Engineer: The target is acylphosphatase: MSLRAVEYEVHGIVQGVWFRAHTQDKARQLGVVGWVMNTSQGTVKGEVQGRDAAVEEMKDWLATKGSPHSVIERCEFRNERELEALEYSSFSTKRR

The starting antibody Fv, numbered sequentially along each chain, is: VH: QVQLVQSGAEVKKPGASVKVSCKASGYTFTKASIHWVRQAPGQGLEWVGWIVIQIGKAFYAQKFRGRVTMTRDTSISTAYMELSRLRSDDTAVYYCARLREGGYEDMLDYWGRGTLVTVSS VL: QAVLTQPPSVSGAPGQRVTISCTGSSSNIGYDNDVHWYQQLPGTAPKLLIYGDDERASGVPDRFSGSKSGTSASLAITGLQAEDEADYYCQSLDISLNGTVFGGGTQLTVL

Predicted structure:
Amino acid sequence: MSLRAVEYEVHGIVQGVWFRAHTQDKARQLGVVGWVMNTSQGTVKGEVQGRDAAVEEMKDWLATKGSPHSVIERCEFRNERELEALEYSSFSTKRR
Amino acid sequence: QVQLVQSGAEVKKPGASVKVSCKASGYTFTKASIHWVRQAPGQGLEWVGWIVIQIGKAFYAQKFRGRVTMTRDTSISTAYMELSRLRSDDTAVYYCARLREGGYEDMLDYWGRGTLVTVSS
Amino acid sequence: QAVLTQPPSVSGAPGQRVTISCTGSSSNIGYDNDVHWYQQLPGTAPKLLIYGDDERASGVPDRFSGSKSGTSASLAITGLQAEDEADYYCQSLDISLNGTVFGGGTQLTVL
């Protein structure tokens, strides 16, 4: 089964709404690895790695759902690529 | 610099409603959330709920659903908590507290001085 | 009832060290959520003391420190002073309740 990686950045009302905690929860439910953090520009960014189907579900959630109180205006995905092996052991929240 | 100024003490009878205000200054009001936390006499802190100021969307602790409403007026930088069908065990000091955008999750960095609500028969 | 468990009281003599424990579960502290600590002096509102498990808020002396391991957190106070007499609360996000949870509070007495 192929592994994929993608970088993301979520725009909207996504800070101060527990977005990072819910992203971590969703990532663990889907069995994907990577990280999430707040940016100084008021966005949330990170990386997701895992099996194709799980990464696609995670992308959909990041783009259309988010945390219960968030408002997602847009979600950008970049540097989508295939992997031979996962580069992270878990999904973590970064402080900076 | 950051201040949360709450309305004054209230005395209510069982079955009434109370509306507590929390006026913010010293920061961009829409760039934060306001949490409401209460403390009954001699008791600990109990979370009531919170409101995302920018969109006015609130979430309430299950214990208070159906009796509490949280709102805000961004034109005067003021958040409100209204609690209805009051009972004697709603007697408490009610605090508003700020969760700023870009901060740690759930970090309540500034608190109002509290509003005592007394419900007596 | 408090979701996070704290001892109801602790005491120490001036100059001594005390610790205050805060025990949670897998849905809060054990979910690697940040732990924050608040100090409440008699008759006052709570004030942020420690945030992000171990960071001191502005103006907090370095004799206050925090730590987190597994499902538990700890607040340590060294060099106890009479002014440290207060109630102390831990706090964490609980993902399963989708809400903020506090400890039951610990009354610190300086004897």

Analyst: Every structure, gain, loss and neutral result here is computed rather than measured.

Engineer: What does heavy-chain p.Glu105Asp do in CDR-H3?

Analyst: Glu105 lies against target Trp18 and forms a salt bridge with Arg20. Predicted affinity increases, making this the working design. Aspartate keeps both interactions, so the contacts alone don't explain the gain.

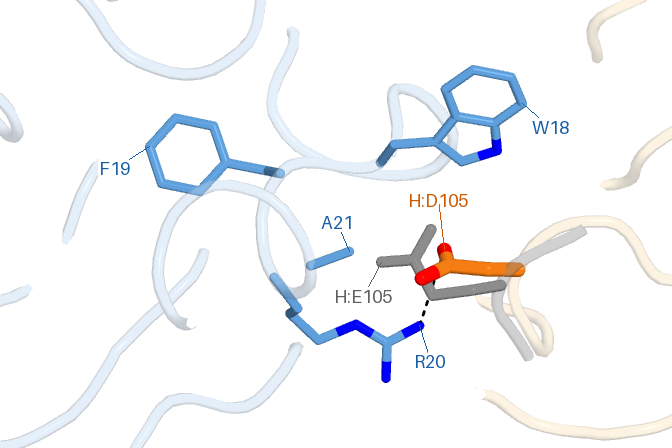
Heavy-chain p.Glu105Asp near target Trp18 and Arg20, with the old side chain gray, the new orange and target residues blue. Each close-up shows one of several predicted models, with close polar atoms joined by dashes; the discussion ignores those that don't recur across predictions.

Engineer: And heavy-chain p.His35Val in CDR-H1?

Analyst: His35 grazes target Trp18. The substitution is predicted to be neutral and isn't kept. Valine makes no lasting contact, suggesting that touch contributes little here.

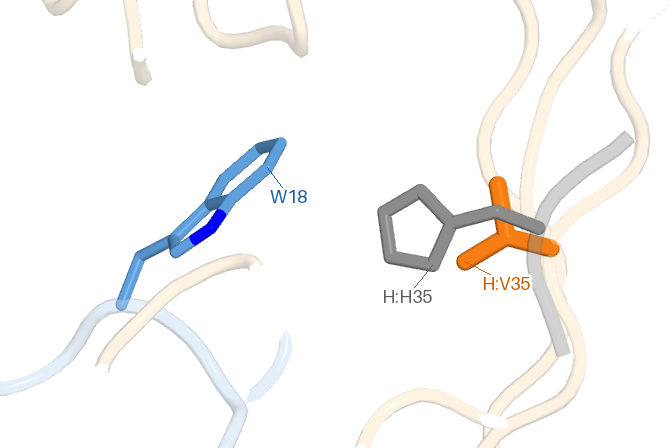
Heavy-chain p.His35Val beside target Trp18.

Engineer: What about light-chain p.Asn98Glu in CDR-L3?

Analyst: Asn98 hydrogen-bonds to target His22. Predicted affinity holds level, and asparagine stays. Glutamate only brushes target Trp18, so that bond seems dispensable.

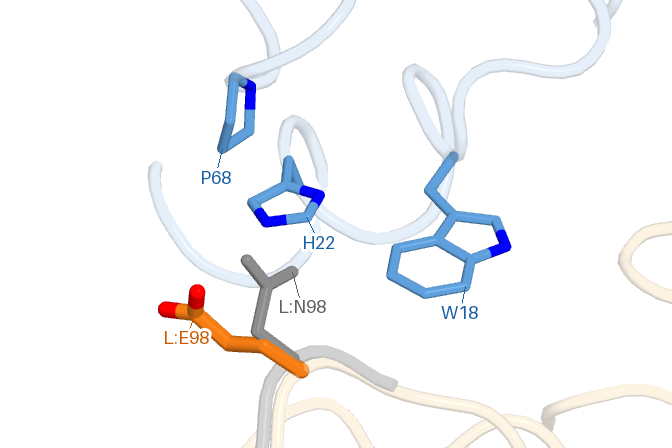
Light-chain p.Asn98Glu near target Trp18 and His22.

Engineer: Light-chain p.Tyr31Trp, in CDR-L1?

Analyst: Tyr31 hydrogen-bonds to target Gln24 and Asp25 and rests against Asp25 and Arg28. The computed effect is neutral, so the working design stands. Tryptophan keeps only the packing, its larger ring perhaps offsetting the lost bonds.

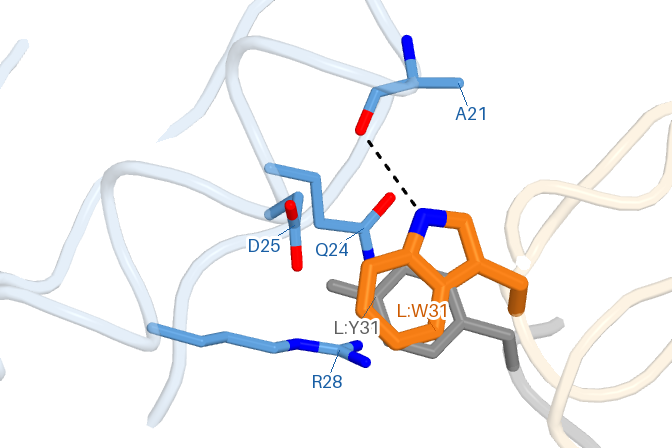
Light-chain p.Tyr31Trp near target Gln24, Asp25 and Arg28.

Engineer: How about heavy-chain p.Glu101Arg + p.Gly103Ile with light-chain p.Tyr31Gln + p.Thr100Leu?

Analyst: In CDR-H3, Glu101 skims target Gln15, and Gly103's backbone bonds to target Arg20. Light-chain Tyr31 holds the helix around target Asp25, while CDR-L3 Thr100 grazes target Trp18. The combination is computed to be favorable and becomes the working design.

Heavy-chain Arg101 and Ile103 now pack against target Gln15 and Arg95 respectively, and the Arg20 bond survives. Light-chain Gln31 hydrogen-bonds to target Ala21, Gln24 and Arg28. Light-chain Leu100 and heavy-chain His35 close around target Trp18, which loses its bond to heavy-chain Asp106. Added packing may explain the gain, but no substitution is isolated.

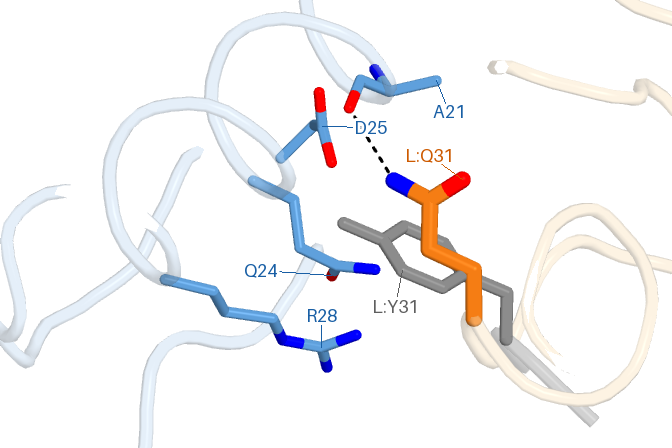
Light-chain p.Tyr31Gln near target Ala21, Gln24 and Arg28.

Engineer: What of heavy-chain p.Ile55Met with light-chain p.Asp34Tyr?

Analyst: CDR-H2 Ile55 contacts target Val71, and CDR-L1 Asp34 pairs with the charge of target Arg95. Predicted affinity decreases, so both are dropped. Methionine also reaches target Ile13, while tyrosine packs against Arg95, which loses its packing with heavy-chain Ile103 and Tyr104. The ring may displace those CDR-H3 contacts, though either substitution could be responsible.

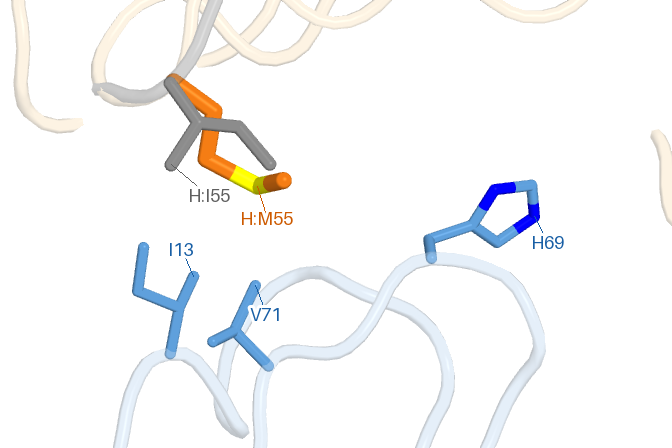
Heavy-chain p.Ile55Met near target Ile13 and Val71.

Engineer: And heavy-chain p.Ser33Asn in CDR-H1?

Analyst: Ser33 has no persistent contact in the working design. Predicted affinity is essentially unchanged, and serine remains. Asparagine bonds to the backbone of target Gly16, perhaps only repaying the cost of shedding water.

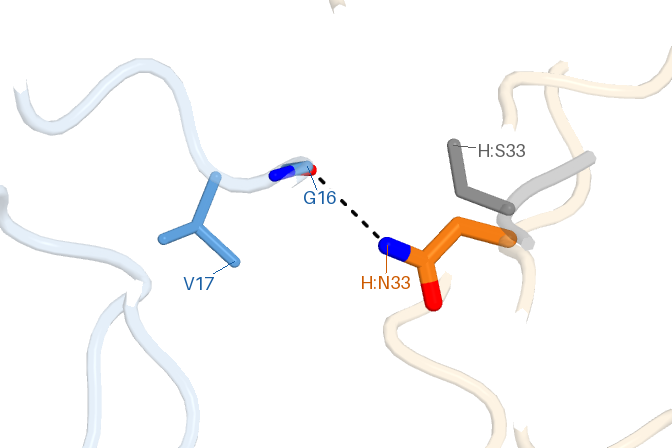
Heavy-chain p.Ser33Asn near target Gly16 and Val17.

Engineer: Heavy-chain p.Phe59Tyr, in CDR-H2?

Analyst: Phe59 leans on target His69. This variant is computed to be neutral and is set aside. Tyrosine packs likewise, its hydroxyl apparently adding nothing.

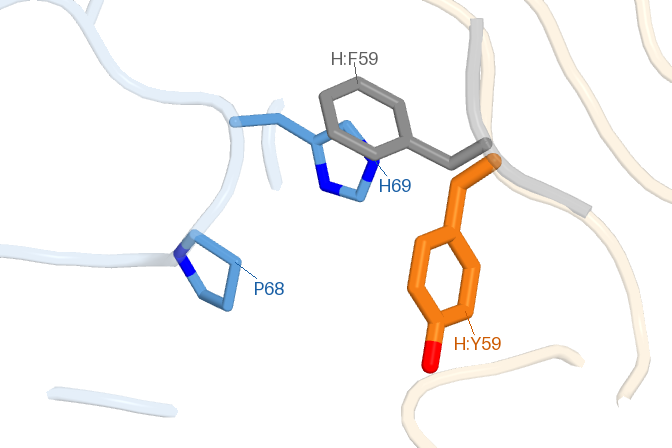
Heavy-chain p.Phe59Tyr near target Pro68 and His69.

Engineer: What happens with heavy-chain p.Ile103Gln + p.Asp105Phe?

Analyst: Ile103 meets target Arg20 and Arg95. Asp105 contacts target Gly16 and Trp18 and salt-bridges Arg20. There is a large predicted loss, and neither is kept. Glutamine only skims target Arg20 and Arg96, and phenylalanine finds no stable partner. Losing both charge pairing and nonpolar packing probably loosens CDR-H3.

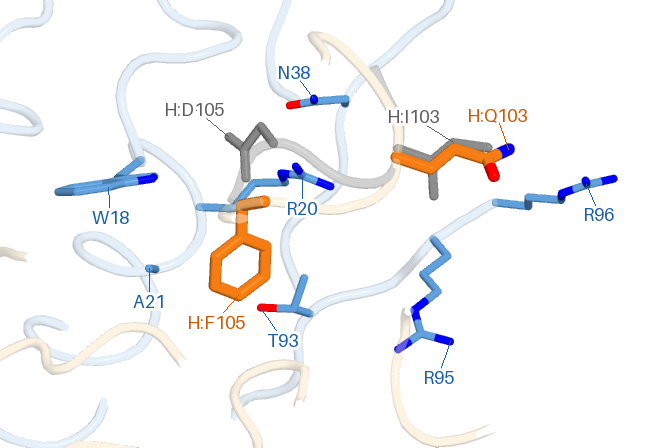
Heavy-chain p.Ile103Gln + p.Asp105Phe near target Trp18, Arg20 and Arg95.

Engineer: And heavy-chain p.Tyr104Gln with light-chain p.Gly99Met?

Analyst: CDR-H3 Tyr104 lies against target Arg95, and CDR-L3 Gly99 brushes target Trp18. The pair is predicted to be neutral and isn't adopted. Glutamine grazes target Arg20 and Arg95, and methionine grazes Trp18. New packing between light-chain Asn98 and target Trp18 may compensate for the missing ring.

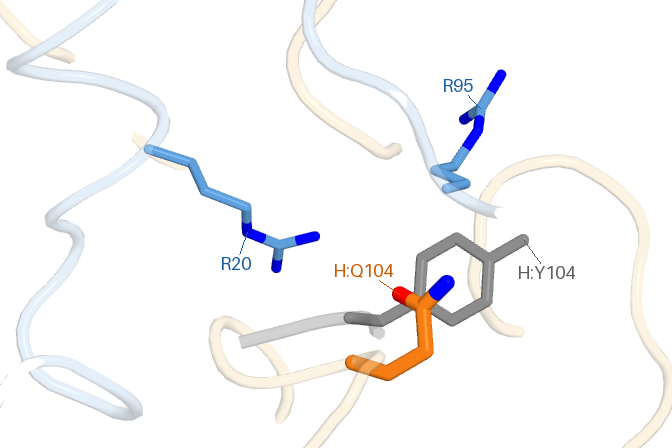
Heavy-chain p.Tyr104Gln near target Arg20 and Arg95.

Engineer: Heavy-chain p.Lys57Thr, in CDR-H2?

Analyst: Lys57 just reaches target Pro68. Predicted affinity stays about the same, and lysine is retained. Threonine has no regular partner, suggesting a peripheral position.

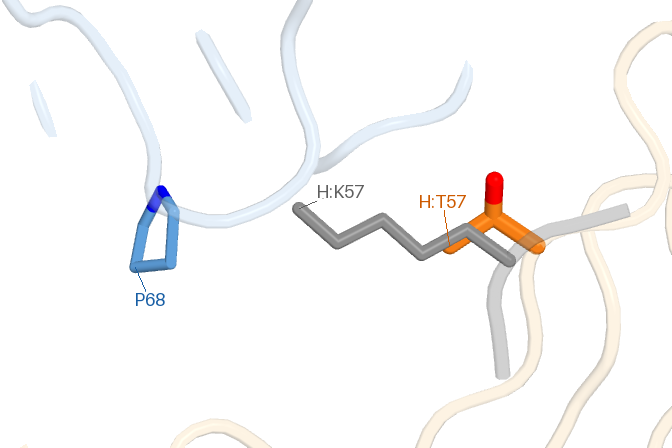
Heavy-chain p.Lys57Thr beside target Pro68.

Engineer: What about heavy-chain p.Ile103Gly with light-chain p.Ile95Asp + p.Leu97Gly + p.Asn98Glu?

Analyst: Heavy-chain Ile103 engages target Arg20 and Arg95. In CDR-L3, Ile95 covers target Ala21, His22 and Asp25, Leu97 has no lasting contact, and Asn98 bonds to target His22 and His69. The set is computed to be unfavorable and is discarded.

The antibody shifts, and heavy-chain Gly103 bonds to target Gln15, Asn38 and Thr39. Light-chain Asp95 hardly reaches the target, Gly97 stays clear, and Glu98 contacts target Trp18 and His22. Lost isoleucine packing is a plausible cause, though the effects can't be separated.

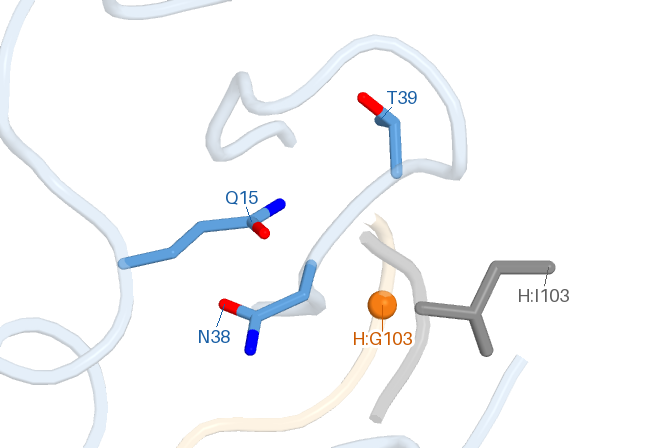
Heavy-chain p.Ile103Gly near target Gln15, Asn38 and Thr39, with the old binder superimposed on the new pose.

Engineer: And heavy-chain p.Asp105Glu with light-chain p.Asp34Gly?

Analyst: These aspartates form salt bridges with target Arg20 and Arg95, respectively. The result is a predicted gain, and both substitutions enter the working design. Glutamate keeps its bridge and adds hydrogen bonds to target Gly16 and Asn38. Glycine gives up its bridge, but light-chain Asp32 now bonds to target Thr93 and Arg95, and heavy-chain Ile103 to that same arginine.

Since aspartate ranks higher at heavy-chain 105 in the starting design, either the preferred length depends on the surroundings or the room left by glycine drives this gain.

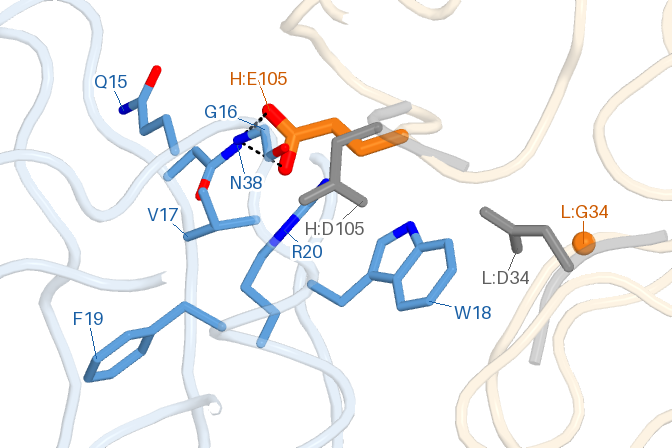
Heavy-chain p.Asp105Glu and light-chain p.Asp34Gly with target Gly16, Arg20 and Asn38.

Engineer: How does heavy-chain p.His35Ile + p.Val52Ala with light-chain p.Gly99Arg + p.Leu100Val fare?

Analyst: Heavy-chain His35 and light-chain Leu100 flank target Trp18, which light-chain Gly99 grazes. CDR-H2 Val52 contacts target Val17. Predicted affinity decreases sharply, so the working design stands. Isoleucine and alanine lose contact, while valine still packs against target Trp18 and arginine only brushes it. Heavy-chain Trp47 also leaves that ring. Together, the substitutions probably loosen the nonpolar enclosure of target Val17 and Trp18.

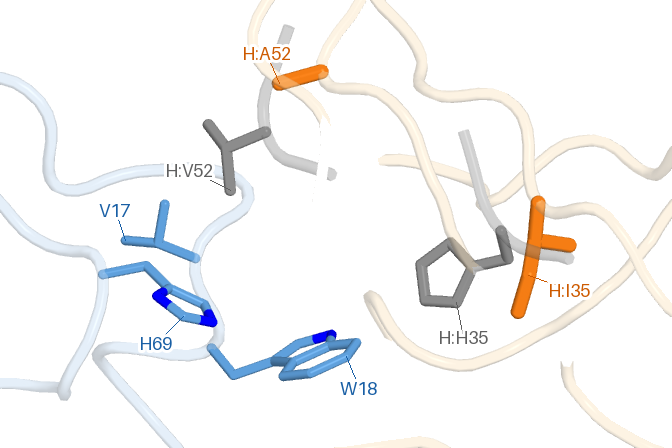
Heavy-chain p.His35Ile + p.Val52Ala near target Val17 and Trp18.

Engineer: Light-chain p.Ile95Phe?

Analyst: Ile95 sits on target helix residues Ala21, His22 and Asp25. The substitution is predicted to be strongly deleterious and isn't kept. Phenylalanine retains target Ala21 and Asp25 but loses His22, and heavy-chain Trp47, Ile55 and Gly102 lose contacts too. The bulkier ring may disturb how the whole antibody sits.

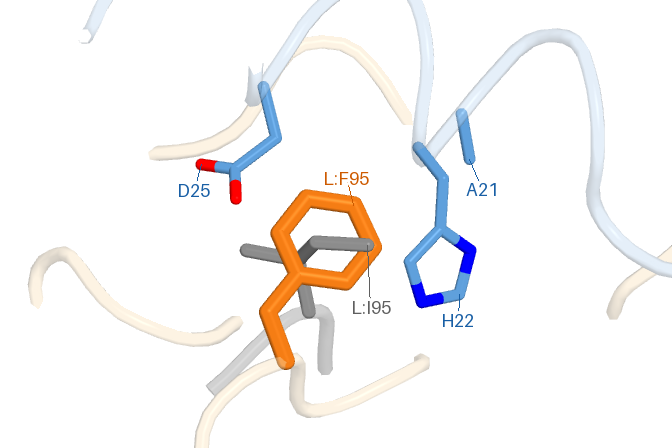
Light-chain p.Ile95Phe near target Ala21, His22 and Asp25.

Engineer: And heavy-chain p.Leu99His + p.Gly102Pro in CDR-H3?

Analyst: Leu99 skims target Trp18, and Gly102's backbone bonds to target Arg20 and Asn38. A predicted loss rules the pair out. Histidine grazes target Gly16 and proline keeps those bonds, but heavy-chain His35 and Arg101 stop packing against target Trp18 and Gln15. Proline's rigidity or histidine's polarity may reshape the loop.

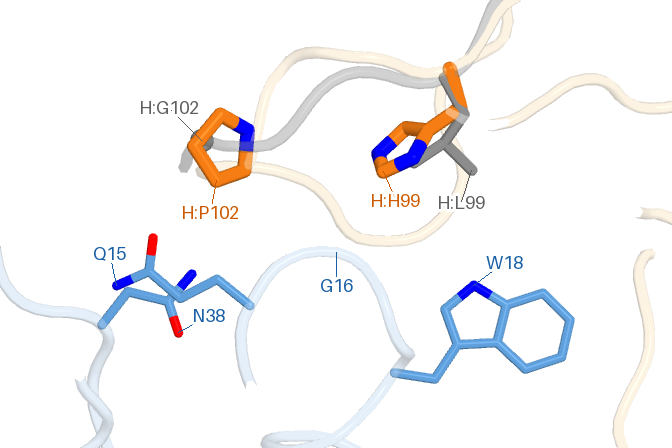
Heavy-chain p.Leu99His + p.Gly102Pro near target Gly16, Trp18 and Asn38.

Engineer: What does heavy-chain p.Lys57Thr do in this working design?

Analyst: Lys57 now lacks a stable partner. The computed effect is again neutral, and lysine stays. Threonine only brushes target His69, consistent with a peripheral role.

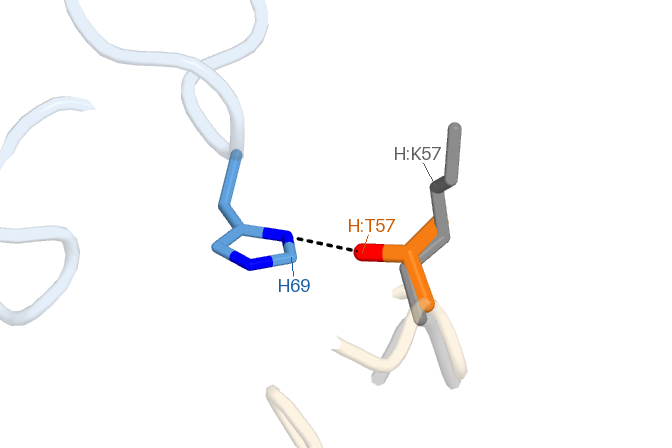
Heavy-chain p.Lys57Thr beside target His69.

Engineer: Which design ranks highest overall?

Analyst: The one with heavy-chain p.Glu101Arg + p.Gly103Ile and light-chain p.Tyr31Gln + p.Asp34Gly + p.Thr100Leu, with heavy-chain 105 back at glutamate. It shows a large predicted gain over the start and a confidently modelled interface: VH: QVQLVQSGAEVKKPGASVKVSCKASGYTFTKASIHWVRQAPGQGLEWVGWIVIQIGKAFYAQKFRGRVTMTRDTSISTAYMELSRLRSDDTAVYYCARLRRGIYEDMLDYWGRGTLVTVSS VL: QAVLTQPPSVSGAPGQRVTISCTGSSSNIGQDNGVHWYQQLPGTAPKLLIYGDDERASGVPDRFSGSKSGTSASLAITGLQAEDEADYYCQSLDISLNGLVFGGGTQLTVL

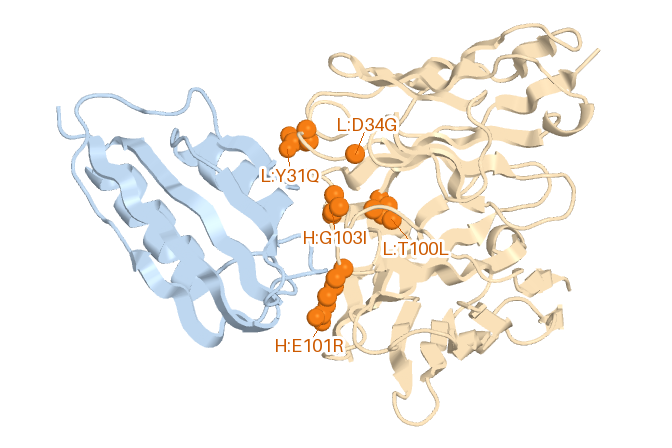
The whole complex, with the target pale blue, the binder pale orange and side chains differing from the start as orange spheres.

Engineer: So what does this target want from a binder?

Analyst: The predictions favor aromatic and aliphatic side chains around target Val17 and Trp18, supplied by heavy-chain His35, Trp47, Trp50 and Val52 and light-chain Leu93 and Leu100. They favor an acid at heavy-chain 105 facing target Arg20, supported by backbone bonds from heavy-chain Gly102 and Ile103, and isoleucine at light-chain 95 against the helix. Target Arg95 seems best served by CDR-H3 packing and backbone bonds, with a small residue at light-chain 34.

They disfavor phenylalanine at light-chain 95. Judging from combined substitutions, they also disfavor removing the heavy-chain 105 acid, thinning the nonpolar enclosure or crowding target Arg95. Single substitutions at heavy-chain 33, 57 and 59 leave predicted affinity about level, even when a hydrogen bond is added.